Side-chain substitutions in a minibinder modelled against an MSS4 homolog

The starting design was an 82-residue minibinder that lay with its first helix and second strand against the guanine nucleotide exchange factor MSS4 homolog from Hymenoptera. All structures and binding outcomes described here were computed, and none was tested by experiment.

Target sequence: MADNDNSIDPKKDAEGKNAEVIYCAYCPSKILNPGAATFVNIDFALPHMLRKRDEDTDKREPISDYWLVDEINNFENIGVSHKVENVKYLACADCEKGPVGWHDLATFRSYIALSRVKHQKPSS

Starting binder sequence: NLRKYRPGHVLNSTTGVFELIEAIEEDYGEDAELFFASIHRNGNKKTLILEADGADYYYLIELLYDPDKKTFTITKFERKLQ

Here is the predicted structure of the unmutated complex.
């Protein structure tokens, strides 16, 4: 019964932390171990992934489901882009694809979009 | 500028790494390339590696994390002309 009390989202534990390992969607790079982030619902639009031309940045994808990461040392790997307005965008450190999230320069907290990463149950 | 960022310099873990990234970005004064941050566990110590390729310089900075003080200490700062 307890494992069905939140039947919509099995990727978070009872405390709202990520229950699964978080990887880059395109390569084997590990971004976050289980328990390293907290689920939050916050509206923030990200540029589309697989950017080919900078002139196409006027379109953004609205996203509201994020993994909140309080400190940079919680990441296993992360790339940090140049500053854009009040944020830095985040990308895979190994393959450089992104943005997978954003970093708020006012609070120094980071946010990884659930829809832009791969989740995998821990071994054993 | 970058003179204070030398081995032994201490950064707080909340803001100091991003201030260092910004200082490096200002140093090469052009489109900054993506900086990479990664956590490496080596025995019982935890190290942050910061690596950047600029137009003129390559940067490699290693930092040791102290969880009690919540600080990073620079243990290596390398800036090479390329």
């Amino acid at each position: 019964m307890a494992d069905n009390d939140n039947s919509i989202d099995p990727k978070k534990d009872a405390e709202g932390k990520n229950a699964e390992v978080i990887y880059c969607a395109y390569c084997p790079s590990k971004i976050l171990n289980p328990g390293a982030a907290t689920f939050v619902n916050i509206d923030f639009a990200l540029p589309h992934m697989l950017r080919k031309r900078d002139e196409d940045t006027d379109k953004r994808e609205p996203i509201s489901d994020y993994w909140l990461v309080d400190e940079i040392n919680n990441f296993e790997n992360i790339g940090v882009s140049h500053k854009v307005e009040n944020v830095k965008y985040l990308a895979c450190a190994d393959c450089e694809k992104g943005p997978v999230g954003w970093h708020d320069l006012a609070t120094f907290r980071s946010y990884i979009a659930l829809s832009r990463v791969k989740h995998q149950k821990p071994s054993s | 500028n970058l003179r204070k960022y030398r081995p032994g310099h201490v950064l707080n873990s909340t803001t100091g790494v991003f201030e260092l990234i910004e200082a490096i970005e200002e140093d090469y004064g052009e489109d900054a390339e993506l900086f990479f941050a990664s956590i490496h566990r080596n025995g019982n110590k935890k190290t942050l590696i910061l690596e950047a390729d600029g137009a003129d310089y390559y940067y490699l900075i290693e930092l040791l994390y102290d969880p009690d003080k919540k600080t990073f200490t620079i243990t290596k700062f390398e800036r090479k002309l390329q």

On the binder's helix, F18 sat among target residues I72, V80, K88, H103 and F108, while T15 rested on target F108, V17 on target I72, and E25 paired with target K88. Alongside, the backbones of binder F35, A37 and I39 were hydrogen-bonded to those of target V80, I78 and E76. Each mutant was made from, and compared with, the best design so far, called the reference.

The first swap, F18I, replaced the helix phenylalanine and its contacts with the target patch around V80 and F108. With this swap, predicted engagement with the target was severely impaired. The mutant could not be placed reliably on the target, which suggested that a short, branched side chain could not span the patch as the ring had.

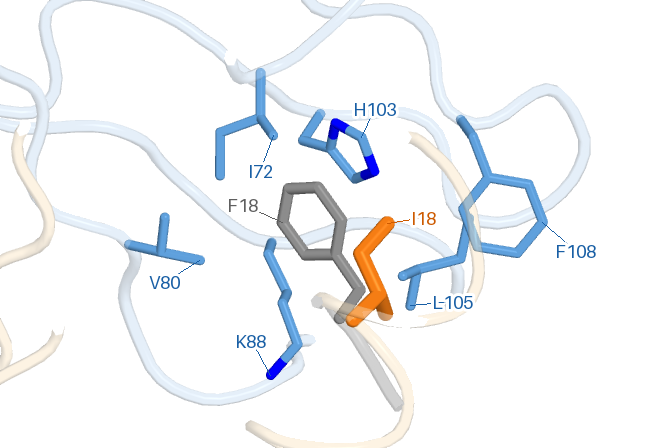
F18I laid onto the earlier pose, with the old side chain gray, the new one orange, and target I72, V80, K88, H103, L105 and F108 blue. The close-ups each come from a single predicted structure, whose polar contacts are dashed; a bond that most other predictions lack is treated as absent in the text.

I21Y altered a helix residue that grazed target K88. When it was introduced into the reference, modelled binding was weakened. The tyrosine only brushed target V80, so its extra bulk apparently bought little, although binder K46 gained a salt bridge with target E76.

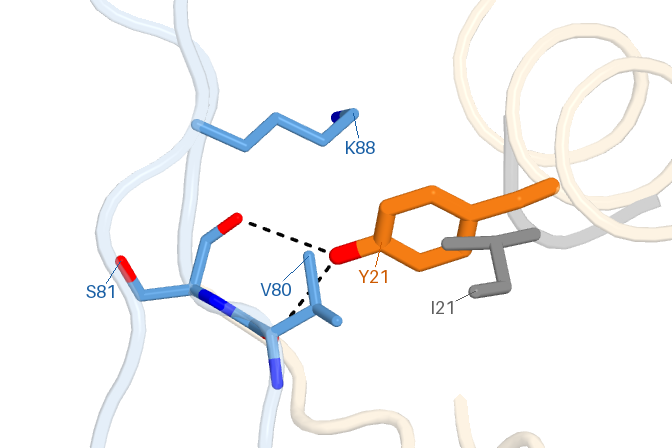
I21Y beside target V80, S81 and K88.

T14W replaced a helix threonine in faint contact with target E71 and F108. The mutant's predicted affinity decreased. The tryptophan lay against target I72, but binder E25 lost its salt bridge to target K88 and binder F72 left target N73. Accommodating the large ring may have cost more than it returned.

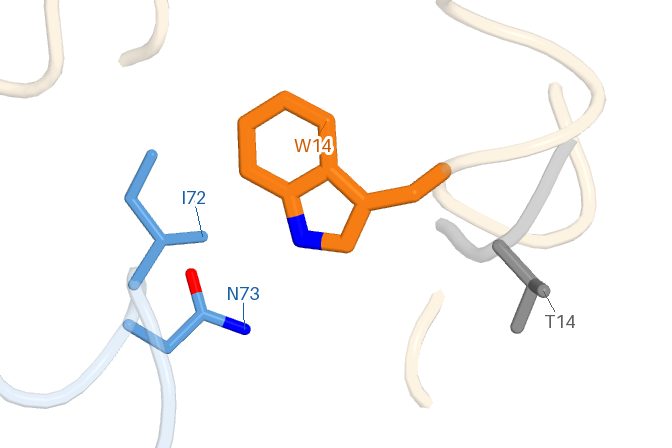
T14W near target I72 and N73, with the old binder laid onto the new pose.

T15W changed the next threonine, which rested on target F108. With tryptophan there, engagement was predicted to suffer. The ring met the same residue and found no additional partner, while binder F36 lost contact with target E96.

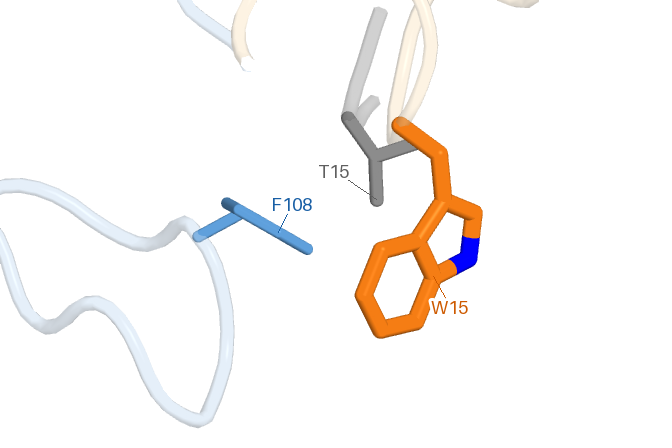
T15W beside target F108.

I39Y altered a strand residue that leaned on target N73 and shared a backbone hydrogen bond with target E76. Introducing it weakened computed binding. The tyrosine kept neither interaction and merely skimmed target E76 and N77, perhaps because the ring was too large to let the backbones stay paired.

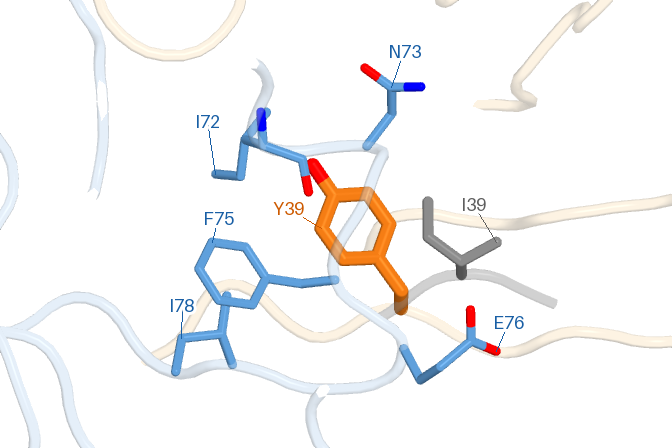
I39Y among target I72, N73, F75, E76 and I78.

T15L returned to the threonine lying against target F108. Expected affinity fell. Leucine, like tryptophan, simply reproduced that contact, so a larger hydrophobic group seemed to offer no advantage here, although the contacts did not explain the loss.

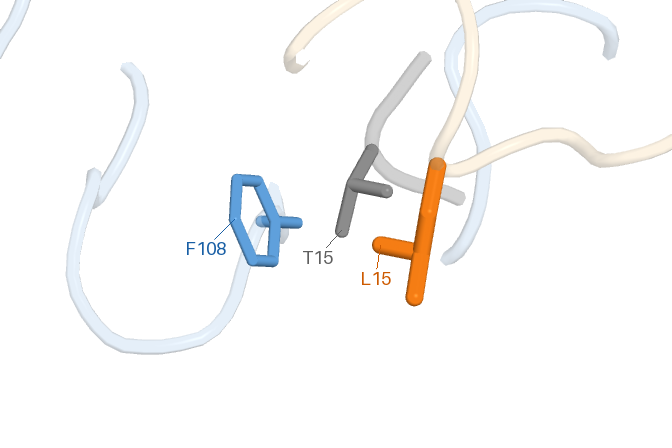
T15L next to target F108.

E25L replaced the helix glutamate that formed a salt bridge with target K88. Once the binder carried it, predicted engagement was impaired. Leucine hardly reached the lysine and could not complement its positive charge, making the lost ion pair the likely cause.

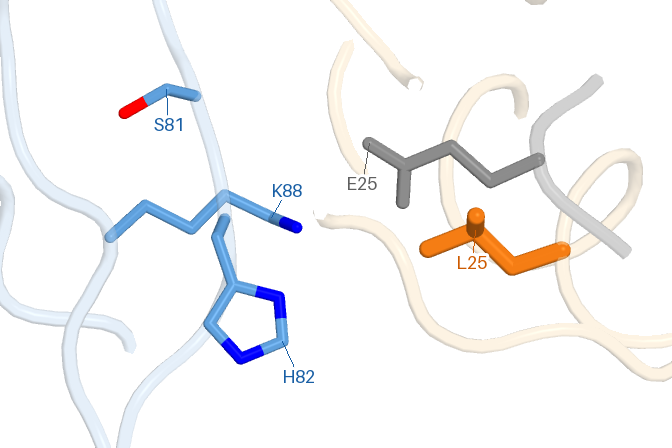
E25L with target S81, H82 and K88.

S38R changed a strand serine that sat against target N77. When it entered the reference, modelled binding was greatly improved, and this mutant became the new reference. The arginine hydrogen-bonded to target N77 and the A93 backbone, lay along A93 and formed a salt bridge with D94. Its length and charge probably gave it access to partners beyond a serine's reach. Binder S13 and T14 also gained hydrogen bonds to target E71.

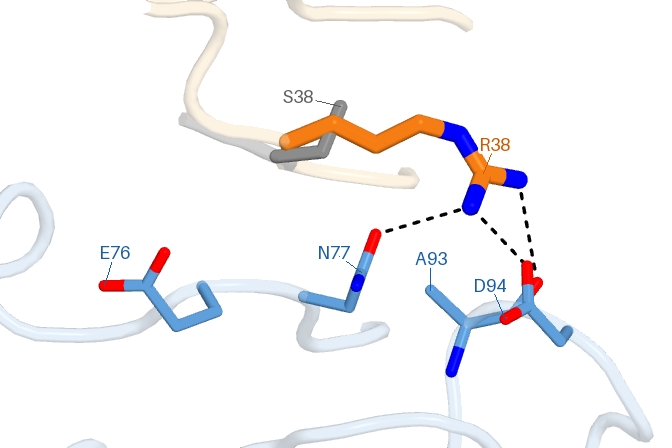
S38R with target E76, N77, A93 and D94.

R38V exchanged that arginine, with its links to target N77, A93 and D94, for valine. Predicted affinity dropped sharply. Valine only grazed target E76, and although binder I39 gained a contact, L34, A37 and K46 each lost one. Valine suits strands, but it presumably lacked the reach and polar tip that this site rewarded.

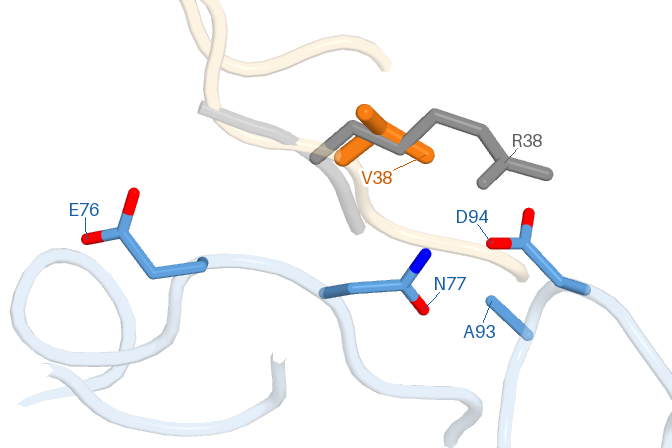
R38V with target E76, N77, A93 and D94.

F18W enlarged the helix ring, which in this reference touched target I72, V80, H103 and F108. With the swap, predicted engagement was enhanced, and it was carried forward alongside S38R. Tryptophan kept those partners and added target K88, while binder I39 settled against target E76. The broader ring probably covered this largely hydrophobic patch more fully.

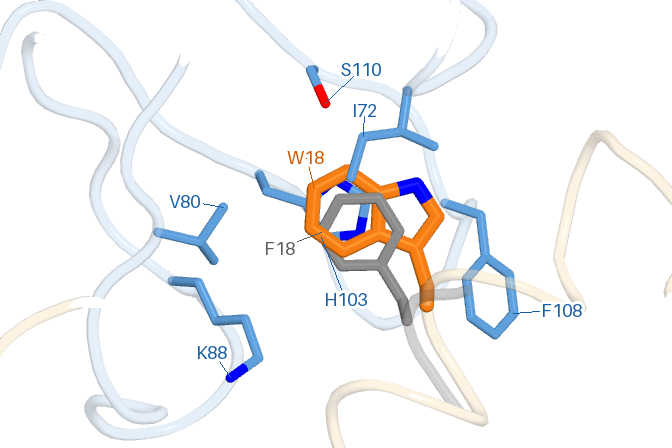
F18W among target I72, V80, K88, H103, F108 and S110.

Y65F removed the hydroxyl from a fourth-strand tyrosine that by now only brushed target E71 and N73. Its introduction left computed binding essentially unchanged, and the reference was kept. Phenylalanine made the same faint contacts, implying that the hydroxyl contributed little.

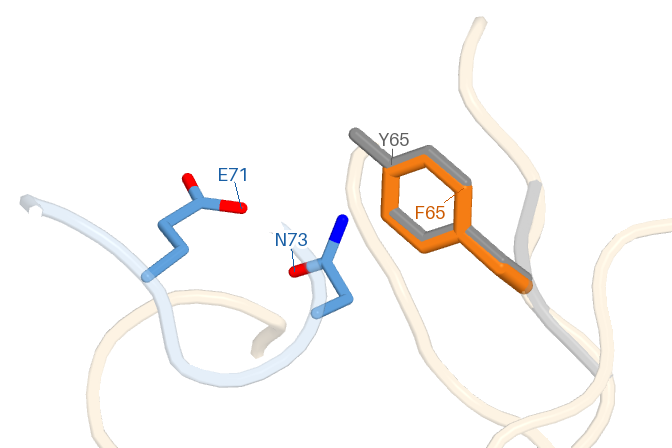
Y65F near target E71 and N73.

R38F put a ring in place of the arginine bonded to target N77, A93 and D94. The mutant's expected affinity decreased greatly. Phenylalanine lay on target N77 and A93 without the hydrogen bonds or salt bridge, and binder K46 lost its hold on target N73. Together with serine and valine, this suggested that arginine's polar interactions mattered more than its bulk.

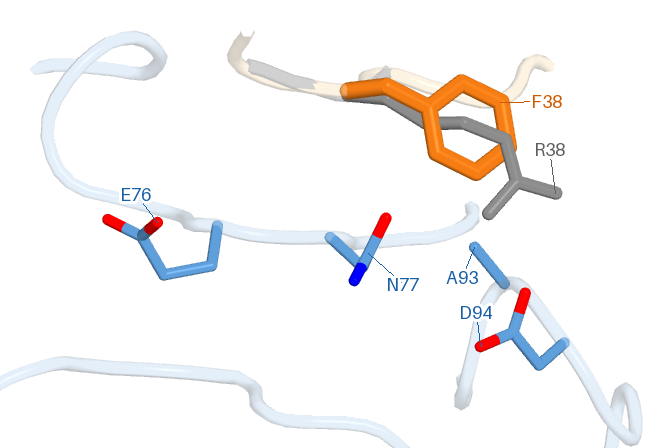
R38F with target E76, N77, A93 and D94.

K46S shortened a loop lysine that rested on target N73 and hydrogen-bonded to its backbone. With serine there, engagement was predicted to be preserved, and the swap was not retained. Serine also bonded to target N73, and binder R41 gained bonds to the target backbone, while binder T14 lost its bond to target E71. These and other gains and losses may have cancelled.

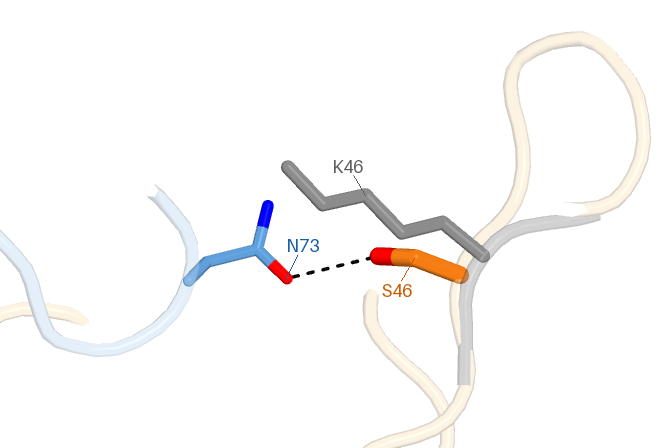
K46S beside target N73.

A32L enlarged a loop alanine at the fringe of target H82. Adding it left modelled binding about the same, so the reference stood. Leucine touched the histidine just as lightly, consistent with a peripheral position, and a new salt bridge from binder E22 to target K83 brought no evident benefit.

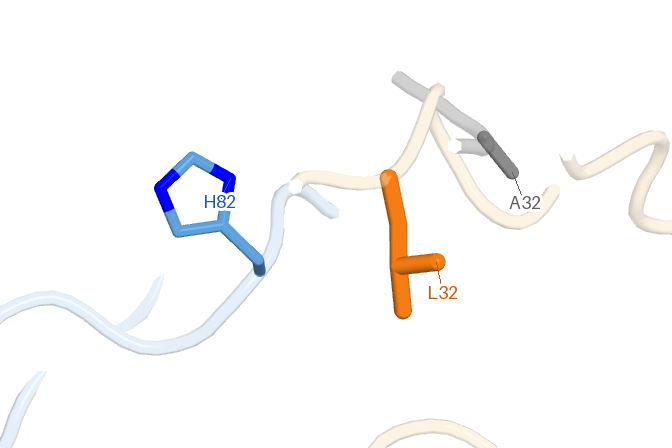
A32L beside target H82.

E22D shortened a helix glutamate that lay against target K88. Predicted affinity declined. This happened even though the aspartate formed a salt bridge with that lysine. Binder T14 lost its hydrogen bond to target E71, but K46S had tolerated the same loss, so the contacts gave no clear explanation.

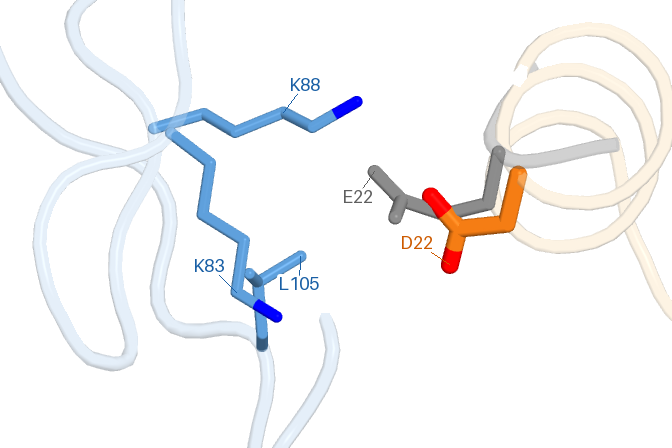
E22D with target K83, K88 and L105.

W18H replaced the tryptophan spanning target I72, V80, K88, H103 and F108. With histidine there, modelled engagement was strongly impaired. It hydrogen-bonded to target H103 and still touched F108, but the binder shifted, its V17 left target I72, and the hydrogen bonds to target E71 disappeared. A smaller, more polar ring apparently could not supply the same hydrophobic cover.

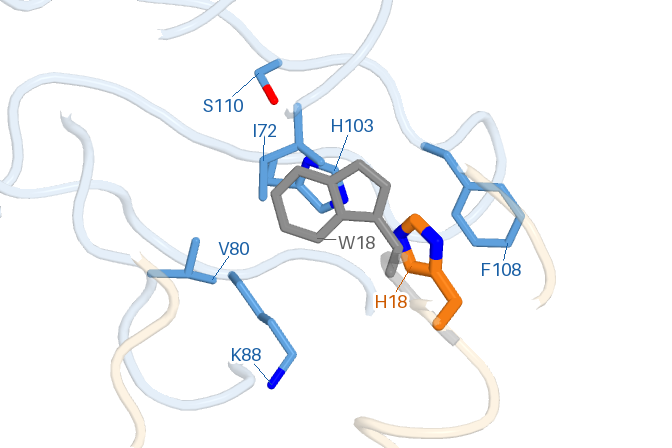
W18H among target I72, V80, K88, H103, F108 and S110.

E33H changed a loop glutamate lying close to the like charge of target E96. When it was introduced, predicted binding scarcely moved, and the reference was unchanged. Histidine lightly touched target V80 and H82, while binder L34 lost contact with target A91. Either the repulsion was minor or its relief was offset.

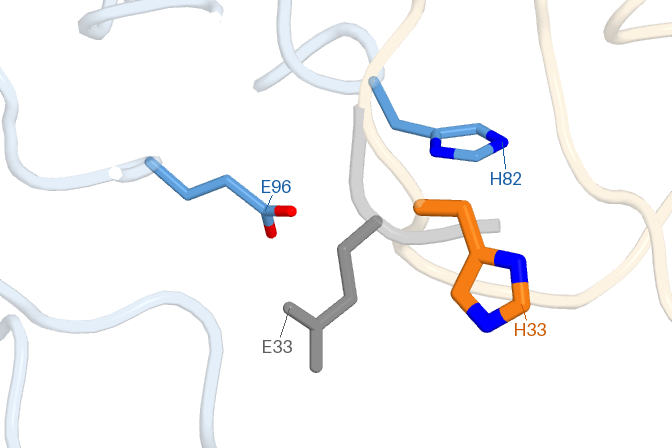
E33H near target H82 and E96.

E19M replaced a helix glutamate that only just reached target F108. The mutant's computed affinity increased, and it became the reference. Methionine lay against that ring, plausibly a better partner for a flexible nonpolar chain than for a carboxylate. The binder also shifted, bringing its E22 against target L105 and its E25 to the backbone of target K83 while its L34 left target V80 and S81, so the gain may not have been purely local.

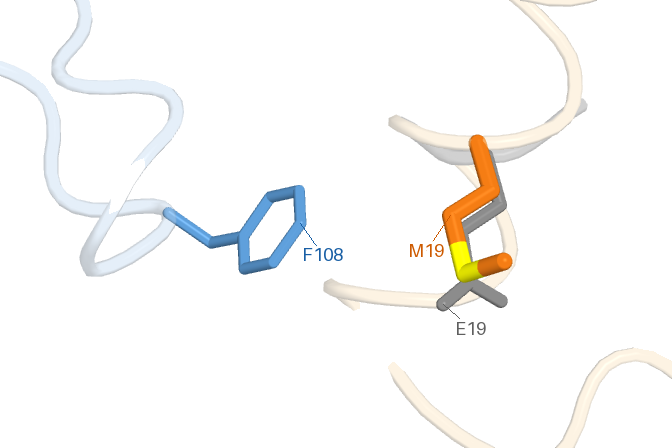
E19M beside target F108.

The best design overall thus carried F18W, E19M and S38R. It ranked far above the start in predicted binding, and its interface was modelled with confidence.

Final binder sequence: NLRKYRPGHVLNSTTGVWMLIEAIEEDYGEDAELFFARIHRNGNKKTLILEADGADYYYLIELLYDPDKKTFTITKFERKLQ

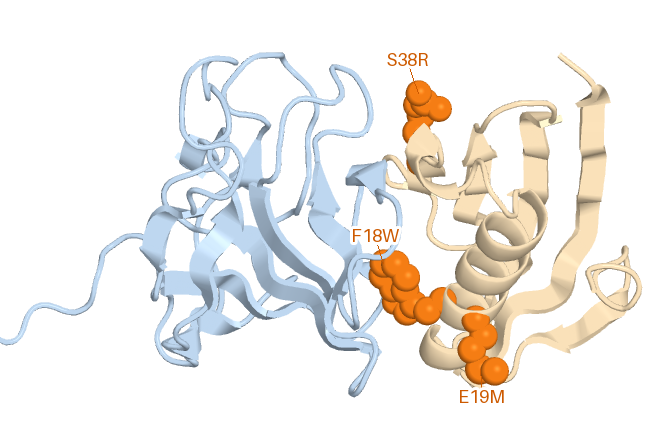
The final complex, with the target pale blue, the binder pale orange and the side chains that differ from the start as orange spheres.

Taken together, the predictions favored a binder anchored at positions 18 and 38. Position 18 needed a large aromatic ring over target I72, V80, H103 and F108, with tryptophan ahead of phenylalanine, and isoleucine and histidine faring far worse. Position 38 did best with the long, positively charged arginine, which reached the backbone of target A93 and a nearby target carboxylate, D94 at first and E96 in the final model. Backbone pairing with the target's E76 to V80 stretch supported these anchors, and in the final model it ran through binder A37, I39, R41 and N42.

Around this core, the predictions favored methionine at binder position 19 against target F108, and glutamates at 22 and 25 beside target K88. They were indifferent to the swaps tried at binder positions 32, 33, 46 and 65. The changes to avoid were the bulkier residues tried at 14, 15, 21 and 39, shortening E22, making position 25 nonpolar and, above all, giving up the large ring at 18 or the arginine at 38.